# Side-chain changes in a minibinder against a DUF3455 protein

The site on this DUF3455 domain-containing protein from *Laribacter hongkongensis* posed a problem of mixed chemistry. Its strands placed polar side chains among hydrophobic and aromatic ones, while a loop rich in glycine, alanine and proline offered little beyond backbone and small nonpolar surfaces. A 64-residue helical binder had to accommodate both.

Target sequence: MSITIRKLPYPVVLLAALATWQAHADNVMLPEQIRVPAGSKEIAAMHAVGDLTYECKVQANDASAYSWQVLGPEAQLSAKNGKMKGRYYGPPATWEGADGSKVVAAQQAVAPNGAGNIPLQLAKATQTSGNGVFSKVQFVQRLDTVGGTAPNIPCSGMNAGTKHKVGYSADYVFWQ

Starting binder: MVDEIVAKYDPDNPVESIRELAKAFGLPYSTVEEFLEEELGKPASKATKAEFRKLAEKLEASRF

Modelled complex:
């Protein structure tokens, strides 16, 4: 009676609970705010190596103070499966595949990834173009960030107007 | 934009500055508050002006 197949809902519920438990553990590994919506499908994962360009500029509201202000990115993209290359640049944030497809996206959420590293990010596509890997992207995640924060060189009136490229790497995941 | 927001930062009334930072970067208020809190290791309301600036600059860089 208690061993009957009629208790199958409990084993199925337990298996579903284990599956939910595994999915829950995966969600705990990523900060909630940078997770893609449920039902999203991964299109591509690409490694980025490149730079953020900073300019030493006088602060808008204090003519005696200076700070490094980010101008934009330039990075080379390589698919982890080896089949695709691309470029990341902006503003606006634009991922362009070697197949000519593009996605433009805007930041939706961020999460810290340690000192010296730019944050993790979720970006929502605002525009796509071309026919290829990026033509149906709805979300872009930036994961595993290394570097990219402001230069460690002092910024003052002595070097105002100079630009510095700061190296970074990250993994971008593209979702529909 | 970050300079103006930071210049108005009042550690006794941080909510408006956090709201302006969130608006400037197109982020929810709670996202900016959590970011500051996680980076600082203390409530975002306890950020000094110098800490607020450093984290605002990091958020600006994160846009890319």
């Amino acid at each position: 009676m208690s061993i009957t197949i009629r208790k199958l809902p409990y084993p199925v519920v337990l298996l579903a609970a284990l599956a939910t438990w595994q999915a829950h553990a995966d969600n705990v590994m990523l900060p909630e705010q940078i997770r893609v919506p449920a039902g999203s499908k991964e299109i591509a994962a690409m490694h980025a190596v490149g730079d953020l360009t900073y300019e030493c500029k006088v602060q808008a509201n204090d003519a005696s103070a200076y700070s490094w202000q980010v101008l934009g990115p330039e990075a080379q993209l390589s698919a982890k499966n080896g089949k695709m290359k691309g470029r990341y640049y902006g503003p606006p944030a634009t991922w362009e595949g070697a197949d000519g497809s593009k996605v433009v996206a805007a930041q939706q959420a961020v999460a810290p990834n340690g000192a010296g590293n730019i944050p993790l990010q979720l970006a929502k596509a605002t525009q796509t173009s071309g026919n290829g890997v990026f033509s149906k992207v709805q979300f872009v995640q930036r994961l595993d960030t290394v570097g990219g924060t402001a230069p460690n060189i002092p910024c003052s009136g002595m070097n105002a107007g100079t630009k510095h490229k700061v190296g970074y790497s990250a993994d971008y995941v593209f979702w529909q | 934009m970050v300079d103006e927001i930071v210049a108005k930062y009042d550690p006794d009334n941080p909510v408006e500055s956090i709201r302006e930072l969130a608006k400037a970067f197109g982020l929810p208020y709670s996202t900016v508050e959590e970011f500051l809190e996680e980076e600082l290791g203390k409530p975002a309301s306890k950020a000094t002006k110098a800490e607020f600036r450093k984290l605002a600059e990091k958020l600006e860089a994160s846009r890319f």

All structures and binding outcomes here were computed, not measured. Each variant was built from, and compared with, the working design, meaning the best one found up to that point.

## Leucine in place of Asp3, asparagine in place of Phe25, glutamine in place of Lys58

These changes were predicted to be neutral and were not kept. Leu3 lost the aspartate's contacts with target residues 59–61, Gln58 lost the lysine's hydrogen bond to the target's Gly114 backbone, and position 25 remained peripheral. A new salt bridge between binder Lys8 and target Asp62 may have compensated.

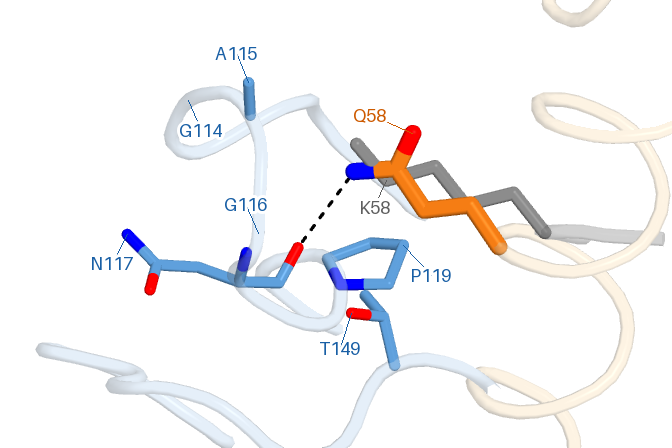
Glutamine (orange) in place of Lys58 (gray), with target residues including Gly114, Asn117 and Pro119 in blue. Only one of the repeated predictions is pictured each time, with dashes for its possible hydrogen bonds; some don't hold up in repeat predictions, and the text doesn't count them.

## Glutamine in place of Phe35, valine in place of Glu39, methionine in place of Lys58

The variant was a far poorer predicted binder and could not be placed reliably on the target. All three original residues had touched the target's loop, with Phe35 lying against Ala111, Pro112 and Pro119. Losing that nonpolar ring was a plausible cause, though not an isolated one.

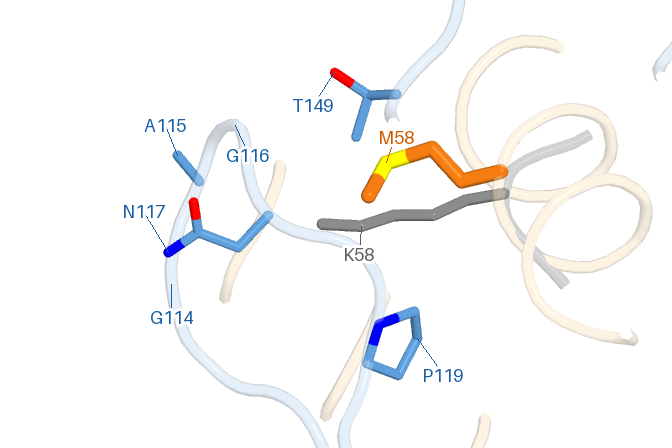
Methionine in place of Lys58, with target Gly114, Asn117 and Pro119.

## Valine in place of Ile18, asparagine in place of Thr31, alanine in place of Ser62

The calculation strongly favored this variant, which became the working design. In helix 3, Asn31 gained a hydrogen bond to the target's Val110 backbone, and nearby Glu34 gained one to target Gln33. Ala62 gave up serine's bond to target Gln107 but still rested on Pro119 and bonded through its backbone to Gln121 and Arg142. Val18 made no lasting target contact. Better anchoring of helix 3 and alanine's preference for helices could both have contributed.

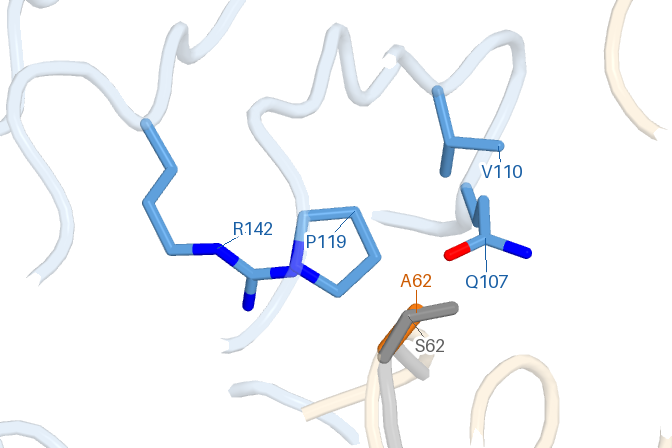
Alanine in place of Ser62, with target Gln107, Pro119 and Arg142.

## Proline in place of Glu4, aspartate in place of Glu39, lysine in place of Ala62

This combination scored far below the working design and gave no dependable pose. Lysine may have been too long for the space Ala62 occupied against target Pro119. Proline could also have disturbed helix 1, and aspartate shortened a side chain that had reached target Ala115.

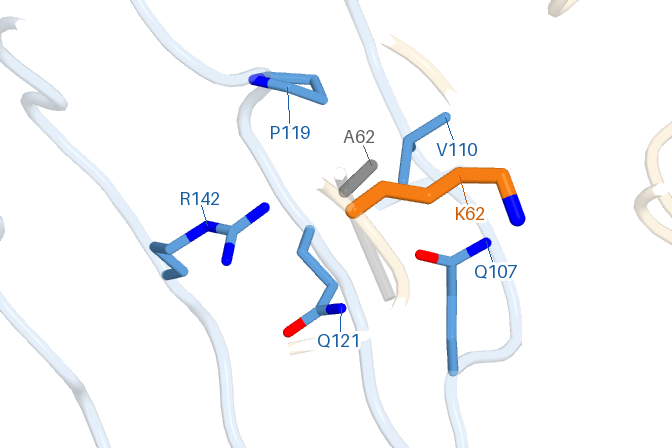
Lysine in place of Ala62, with target Pro119, Gln121 and Arg142.

## Alanine in place of Glu34, tyrosine in place of Phe35, arginine in place of Glu39

Together these were predicted to be strongly deleterious. Tyr35 retained target Pro119 but lost Val110, Ala111 and Pro112, while Ala34 could not hydrogen-bond to target Gln33. Binder Arg39 and Glu38 formed new bonds to the target loop's backbone as Lys58 lost its own. The new polar contacts apparently did not repay these losses.

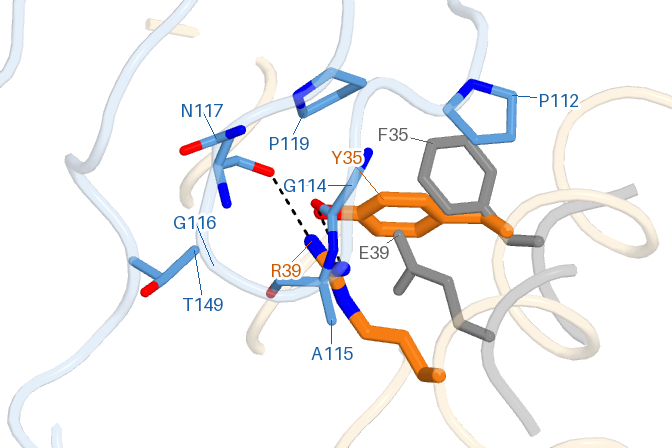
Arginine in place of Glu39 and tyrosine in place of Phe35, with target Pro112, Gly114, Asn117 and Pro119.

## Aspartate in place of Pro28

The prediction was essentially unchanged, so proline stayed. It had only grazed target Gln108, and aspartate found no steady partner, suggesting that this binder loop position mattered little. Binder Glu34 also lost its contacts without evident cost.

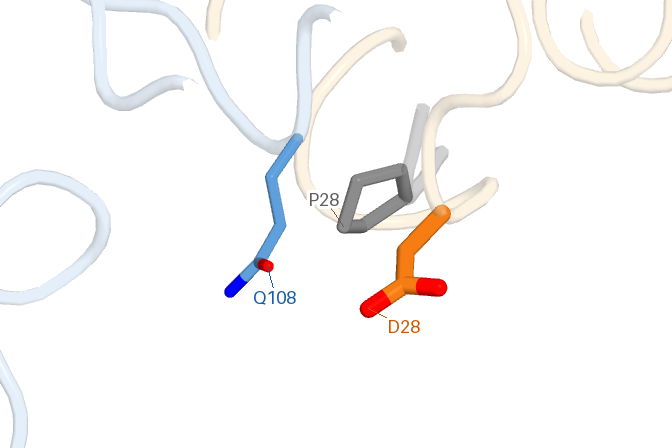
Aspartate in place of Pro28, with target Gln108.

## Leucine in place of Glu57

Leucine was disfavored by the calculation. It packed against target Ser67, which glutamate had only brushed, and binder Ala61 reached target Tyr54, but Lys58 came off target Pro119. A nonpolar side chain may have been ill suited to the polar groups along this target strand.

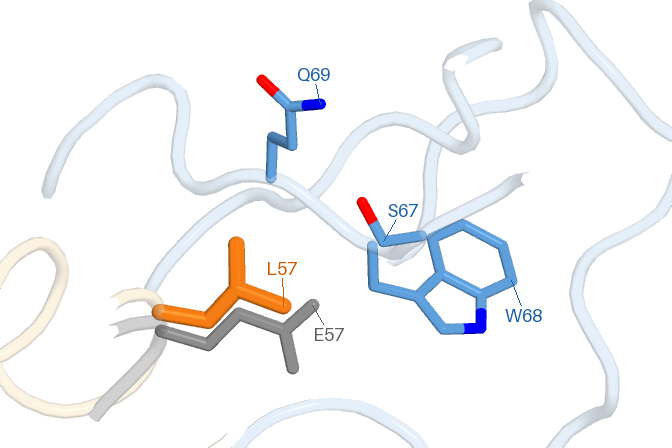
Leucine in place of Glu57, with target Ser67, Trp68 and Gln69.

## Alanine in place of Phe35, arginine in place of Glu38, arginine in place of Glu60

The result was a much poorer predicted binder, with no trustworthy placement. Alanine's methyl group could hardly have covered the target patch of Val110, Ala111, Pro112 and Pro119 as phenylalanine had. The arginines also reversed charges beside target Pro112 and Val70, so the cause remained uncertain.

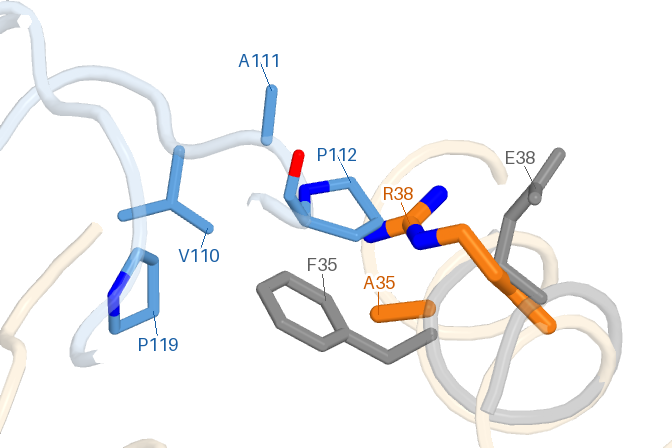
Alanine in place of Phe35 and arginine in place of Glu38, laid onto the earlier design's pose, with target Val110, Pro112 and Pro119.

## Asparagine in place of Phe25, methionine in place of Glu57, tyrosine in place of Phe64

This variant scored below the working design. Asn25 gained a backbone hydrogen bond to target Gln107, and Met57 met target Trp68. The terminal Tyr64 stayed against target Val70, Pro73 and Pro91 but lost Gly72 and a backbone bond to Arg142. As with leucine at 57, binder Lys58 left target Pro119, hinting at a shared cause.

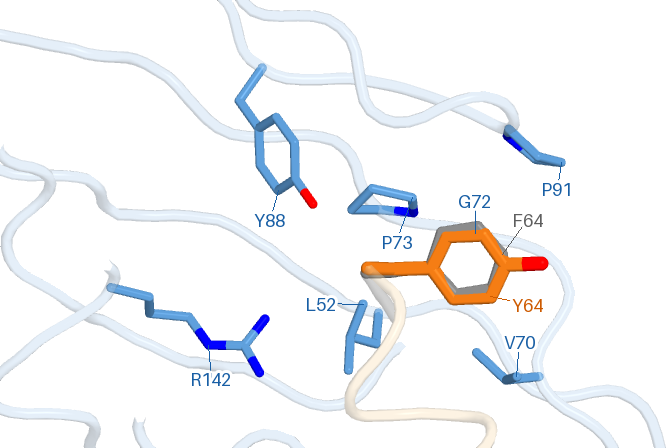
Tyrosine in place of Phe64, with target Val70, Pro73, Pro91 and Arg142.

## Threonine in place of Ala7, phenylalanine in place of Leu27, tryptophan in place of Phe35

The calculation heavily disfavored this set. Position 7 stayed marginal, and the larger rings touched less of the target: Phe27 kept only Val110, and Trp35 only Pro112. Binder Asn31 and Glu34 lost their hydrogen bonds too, suggesting that the extra bulk unseated helix 3.

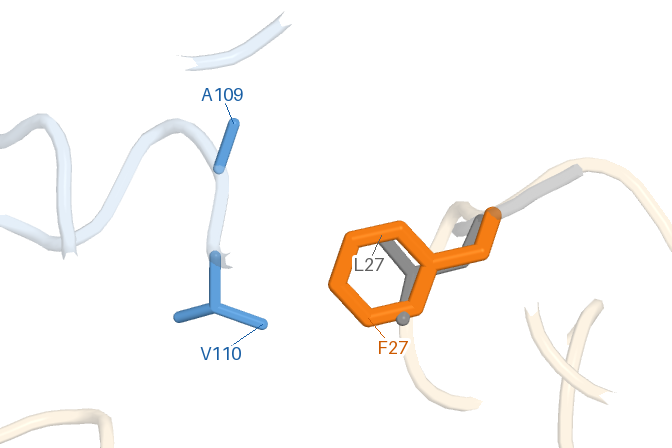
Phenylalanine in place of Leu27, with the old binder laid onto the new pose, beside target Ala109 and Val110.

## Valine in place of Ala47

This change was predicted to be beneficial and was carried forward. Neither side chain at this binder loop position made steady contact with the target, so the contacts did not explain the gain. An effect on the binder's own fold was possible.

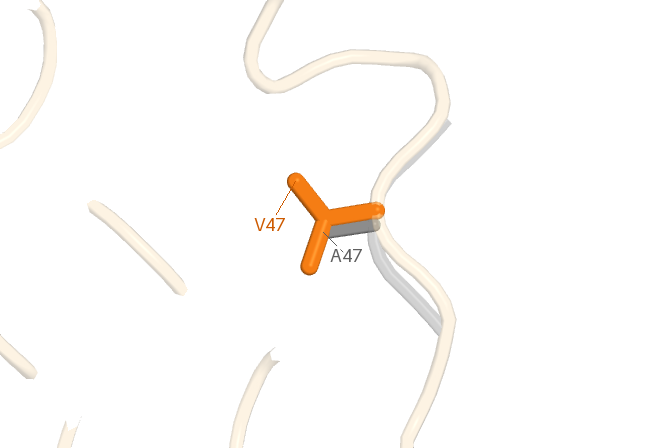
Valine in place of Ala47, with no target residue close enough to be drawn.

## Phenylalanine in place of Glu38, tyrosine in place of Arg53, tryptophan in place of Phe64

The variant scored level with the working design and was set aside. Phe38 lay on target Pro112 as glutamate had, and Tyr53 exchanged a hydrogen bond to target Gln59 for one to Asp62. Trp64 spread further, reaching target Gly90, Pro92 and Ala93, while binder Asp3 lost contacts. The terminal site evidently had room for a larger ring.

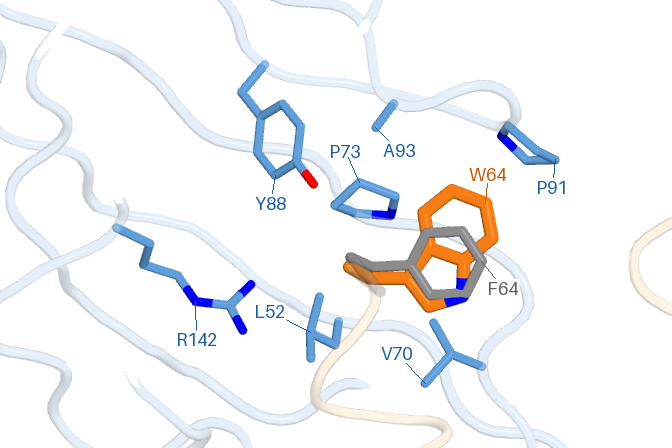
Tryptophan in place of Phe64, with target Val70, Pro73, Pro91 and Ala93.

## Threonine in place of Asp3, lysine in place of Glu39, alanine in place of Arg63

These changes gave a far poorer predicted binder whose position on the target was unresolved. Asp3 had hydrogen-bonded to the target's Ala60 backbone, but leucine had been tolerated there, and Glu39 and Arg63 had made only glancing contacts. The earlier contacts offered no clear explanation.

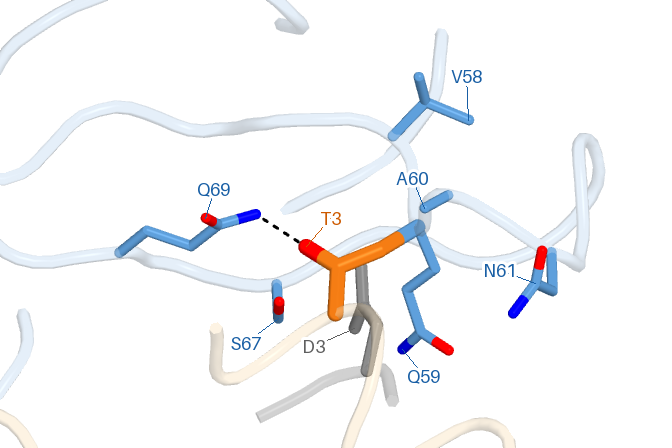
Threonine in place of Asp3, with target Gln59, Ala60 and Asn61.

## Histidine in place of Ala61, threonine in place of Arg63, isoleucine in place of Phe64

The combination was predicted to be deleterious. His61 hydrogen-bonded to target Tyr54 and packed against Val70 and Ile118, and Thr63 met target Gln107. However, Ile64 lost target Pro91 and Arg142, and binder Ala62 lost target Pro119 and Arg142. Filling one space may have displaced the end of helix 4, or isoleucine may have been a poor substitute for a flat ring.

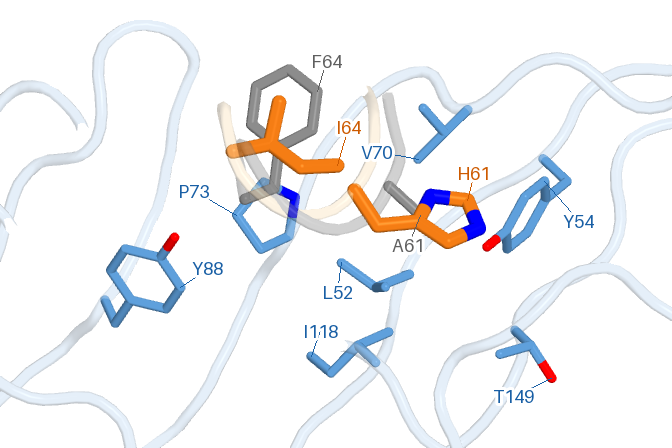
Isoleucine in place of Phe64 and histidine in place of Ala61, with target Tyr54, Val70, Pro73 and Ile118.

## Asparagine in place of Gly26, histidine in place of Glu57, leucine in place of Glu60

This variant fell well below the working design in the calculation. His57 stayed marginal and Leu60 rested on target Val70 as glutamate had. Asn26 made no steady contact, and binder Leu27 and Glu34 lost their hold on target Val110, Gln33 and Pro112. Removing a flexible glycine may have reshaped the binder's loop.

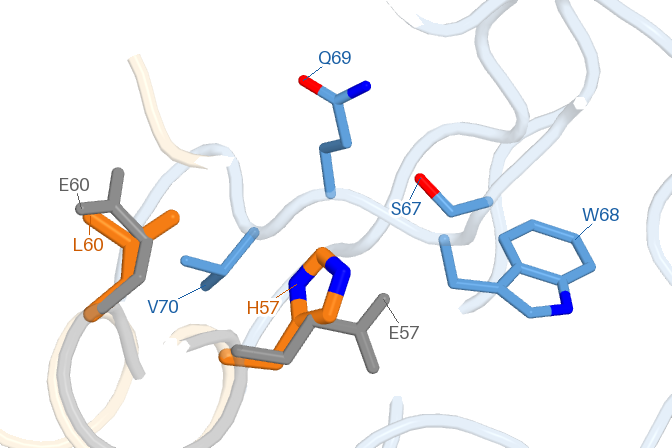
Leucine in place of Glu60 and histidine in place of Glu57, with target Ser67, Trp68 and Val70.

## Glutamine in place of Asp3, aspartate in place of Pro28, valine in place of Asn31

This was a better predicted binder and became the working design. The longer, uncharged Gln3 lay along target Lys57, Val58 and Gln59 and hydrogen-bonded to Ser67. Asp28 had no steady partner, and Val31 gave up the bond to target Val110, which was therefore dispensable here. Gln3 was the likeliest contributor, although it was never tested alone.

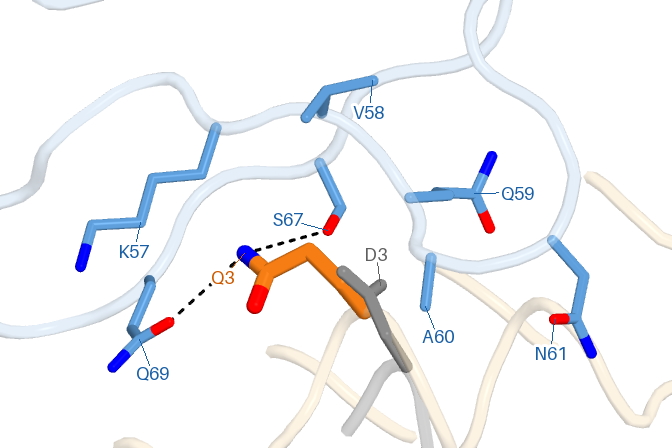
Glutamine in place of Asp3, with target Lys57, Val58, Gln59 and Ser67.

## Valine in place of Leu27, glutamine in place of Glu39, valine in place of Lys58

The calculation found little difference, and the changes were dropped. Val27 kept target Val110, while Gln39 kept only Ala115. Val58 still touched target Pro119 but lost lysine's hydrogen bonds to the backbone of Gly114, Ala115 and Asn117. A new bond from binder Glu38 to target Gly114 may have partly replaced them.

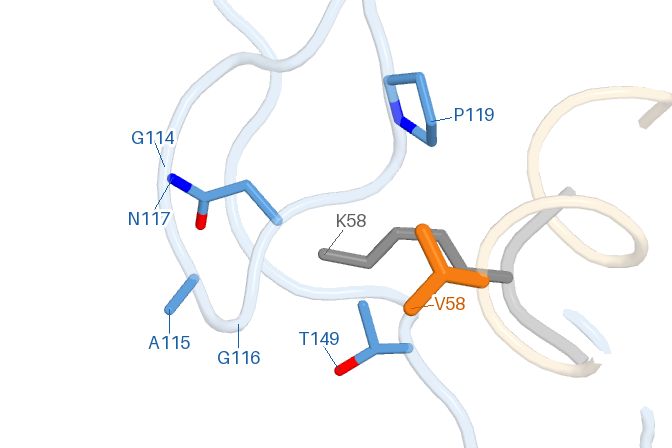
Valine in place of Lys58, with target Gly114, Ala115, Asn117 and Pro119.

## Aspartate in place of Glu34, alanine in place of Lys49, lysine in place of Glu60

The variant was disfavored. The shorter Asp34 kept target Pro112 but lost the bond to Gln33, a loss tolerated in other variants. Positions 49 and 60 were peripheral before and after. Binder Gln3 slipped off target Lys57 and Gln59, which may have mattered more.

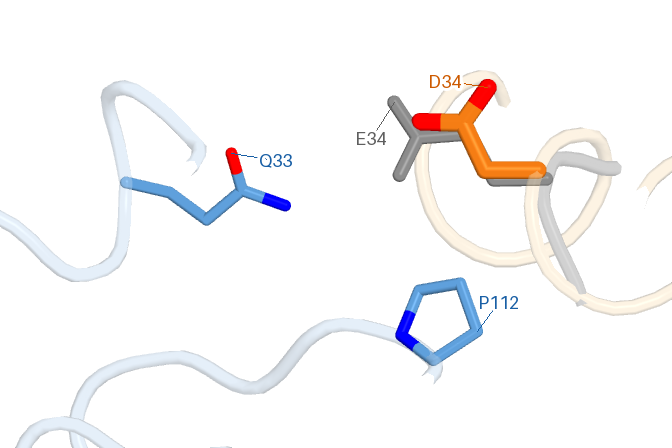
Aspartate in place of Glu34, with target Gln33 and Pro112.

## The resulting design and the target's preferences

The best design overall carried Gln3, Val18, Asp28, Val31, Val47 and Ala62. It scored far above the starting binder, and its interface was predicted with confidence.

Final binder: MVQEIVAKYDPDNPVESVRELAKAFGLDYSVVEEFLEEELGKPASKVTKAEFRKLAEKLEAARF

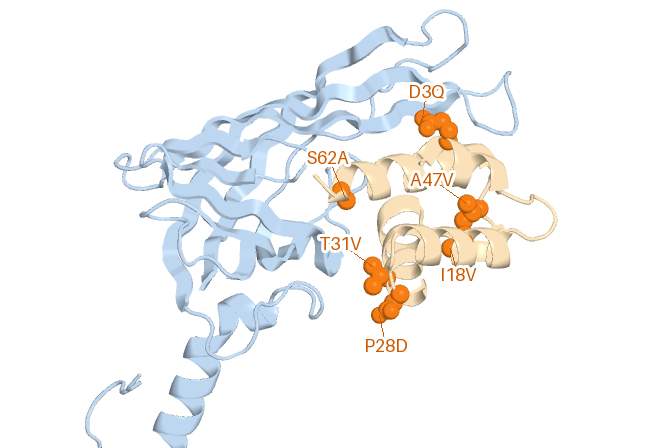
The final complex, with the target pale blue, the binder pale orange and side chains differing from the start as orange spheres.

The predictions favored phenylalanine at binder position 35, against target Val110, Ala111, Pro112 and Pro119. Every variant replacing it scored far lower, although each carried other changes too. At the binder's terminus, they favored a small residue at 62, with its backbone bonded to target Gln121 and Arg142, and phenylalanine or tryptophan at 64, against target Val70, Pro73 and Pro91.

Along the target's strand around Ser67, the predictions favored polar binder side chains: glutamine at 3 and glutamate at 57, which in the final model bonded to the target's Trp68 backbone. Binder Lys58 bonded to the target loop's backbone but appeared replaceable, and valine at 47 helped without steady target contact.

The clearest things to avoid were replacing Phe35 and putting leucine at 57. Bulk at 61 or 62, positive charge at 39 and loss of Gly26 appeared only in disfavored combinations. Added contacts alone did not ensure better predicted binding, particularly when existing packing was lost.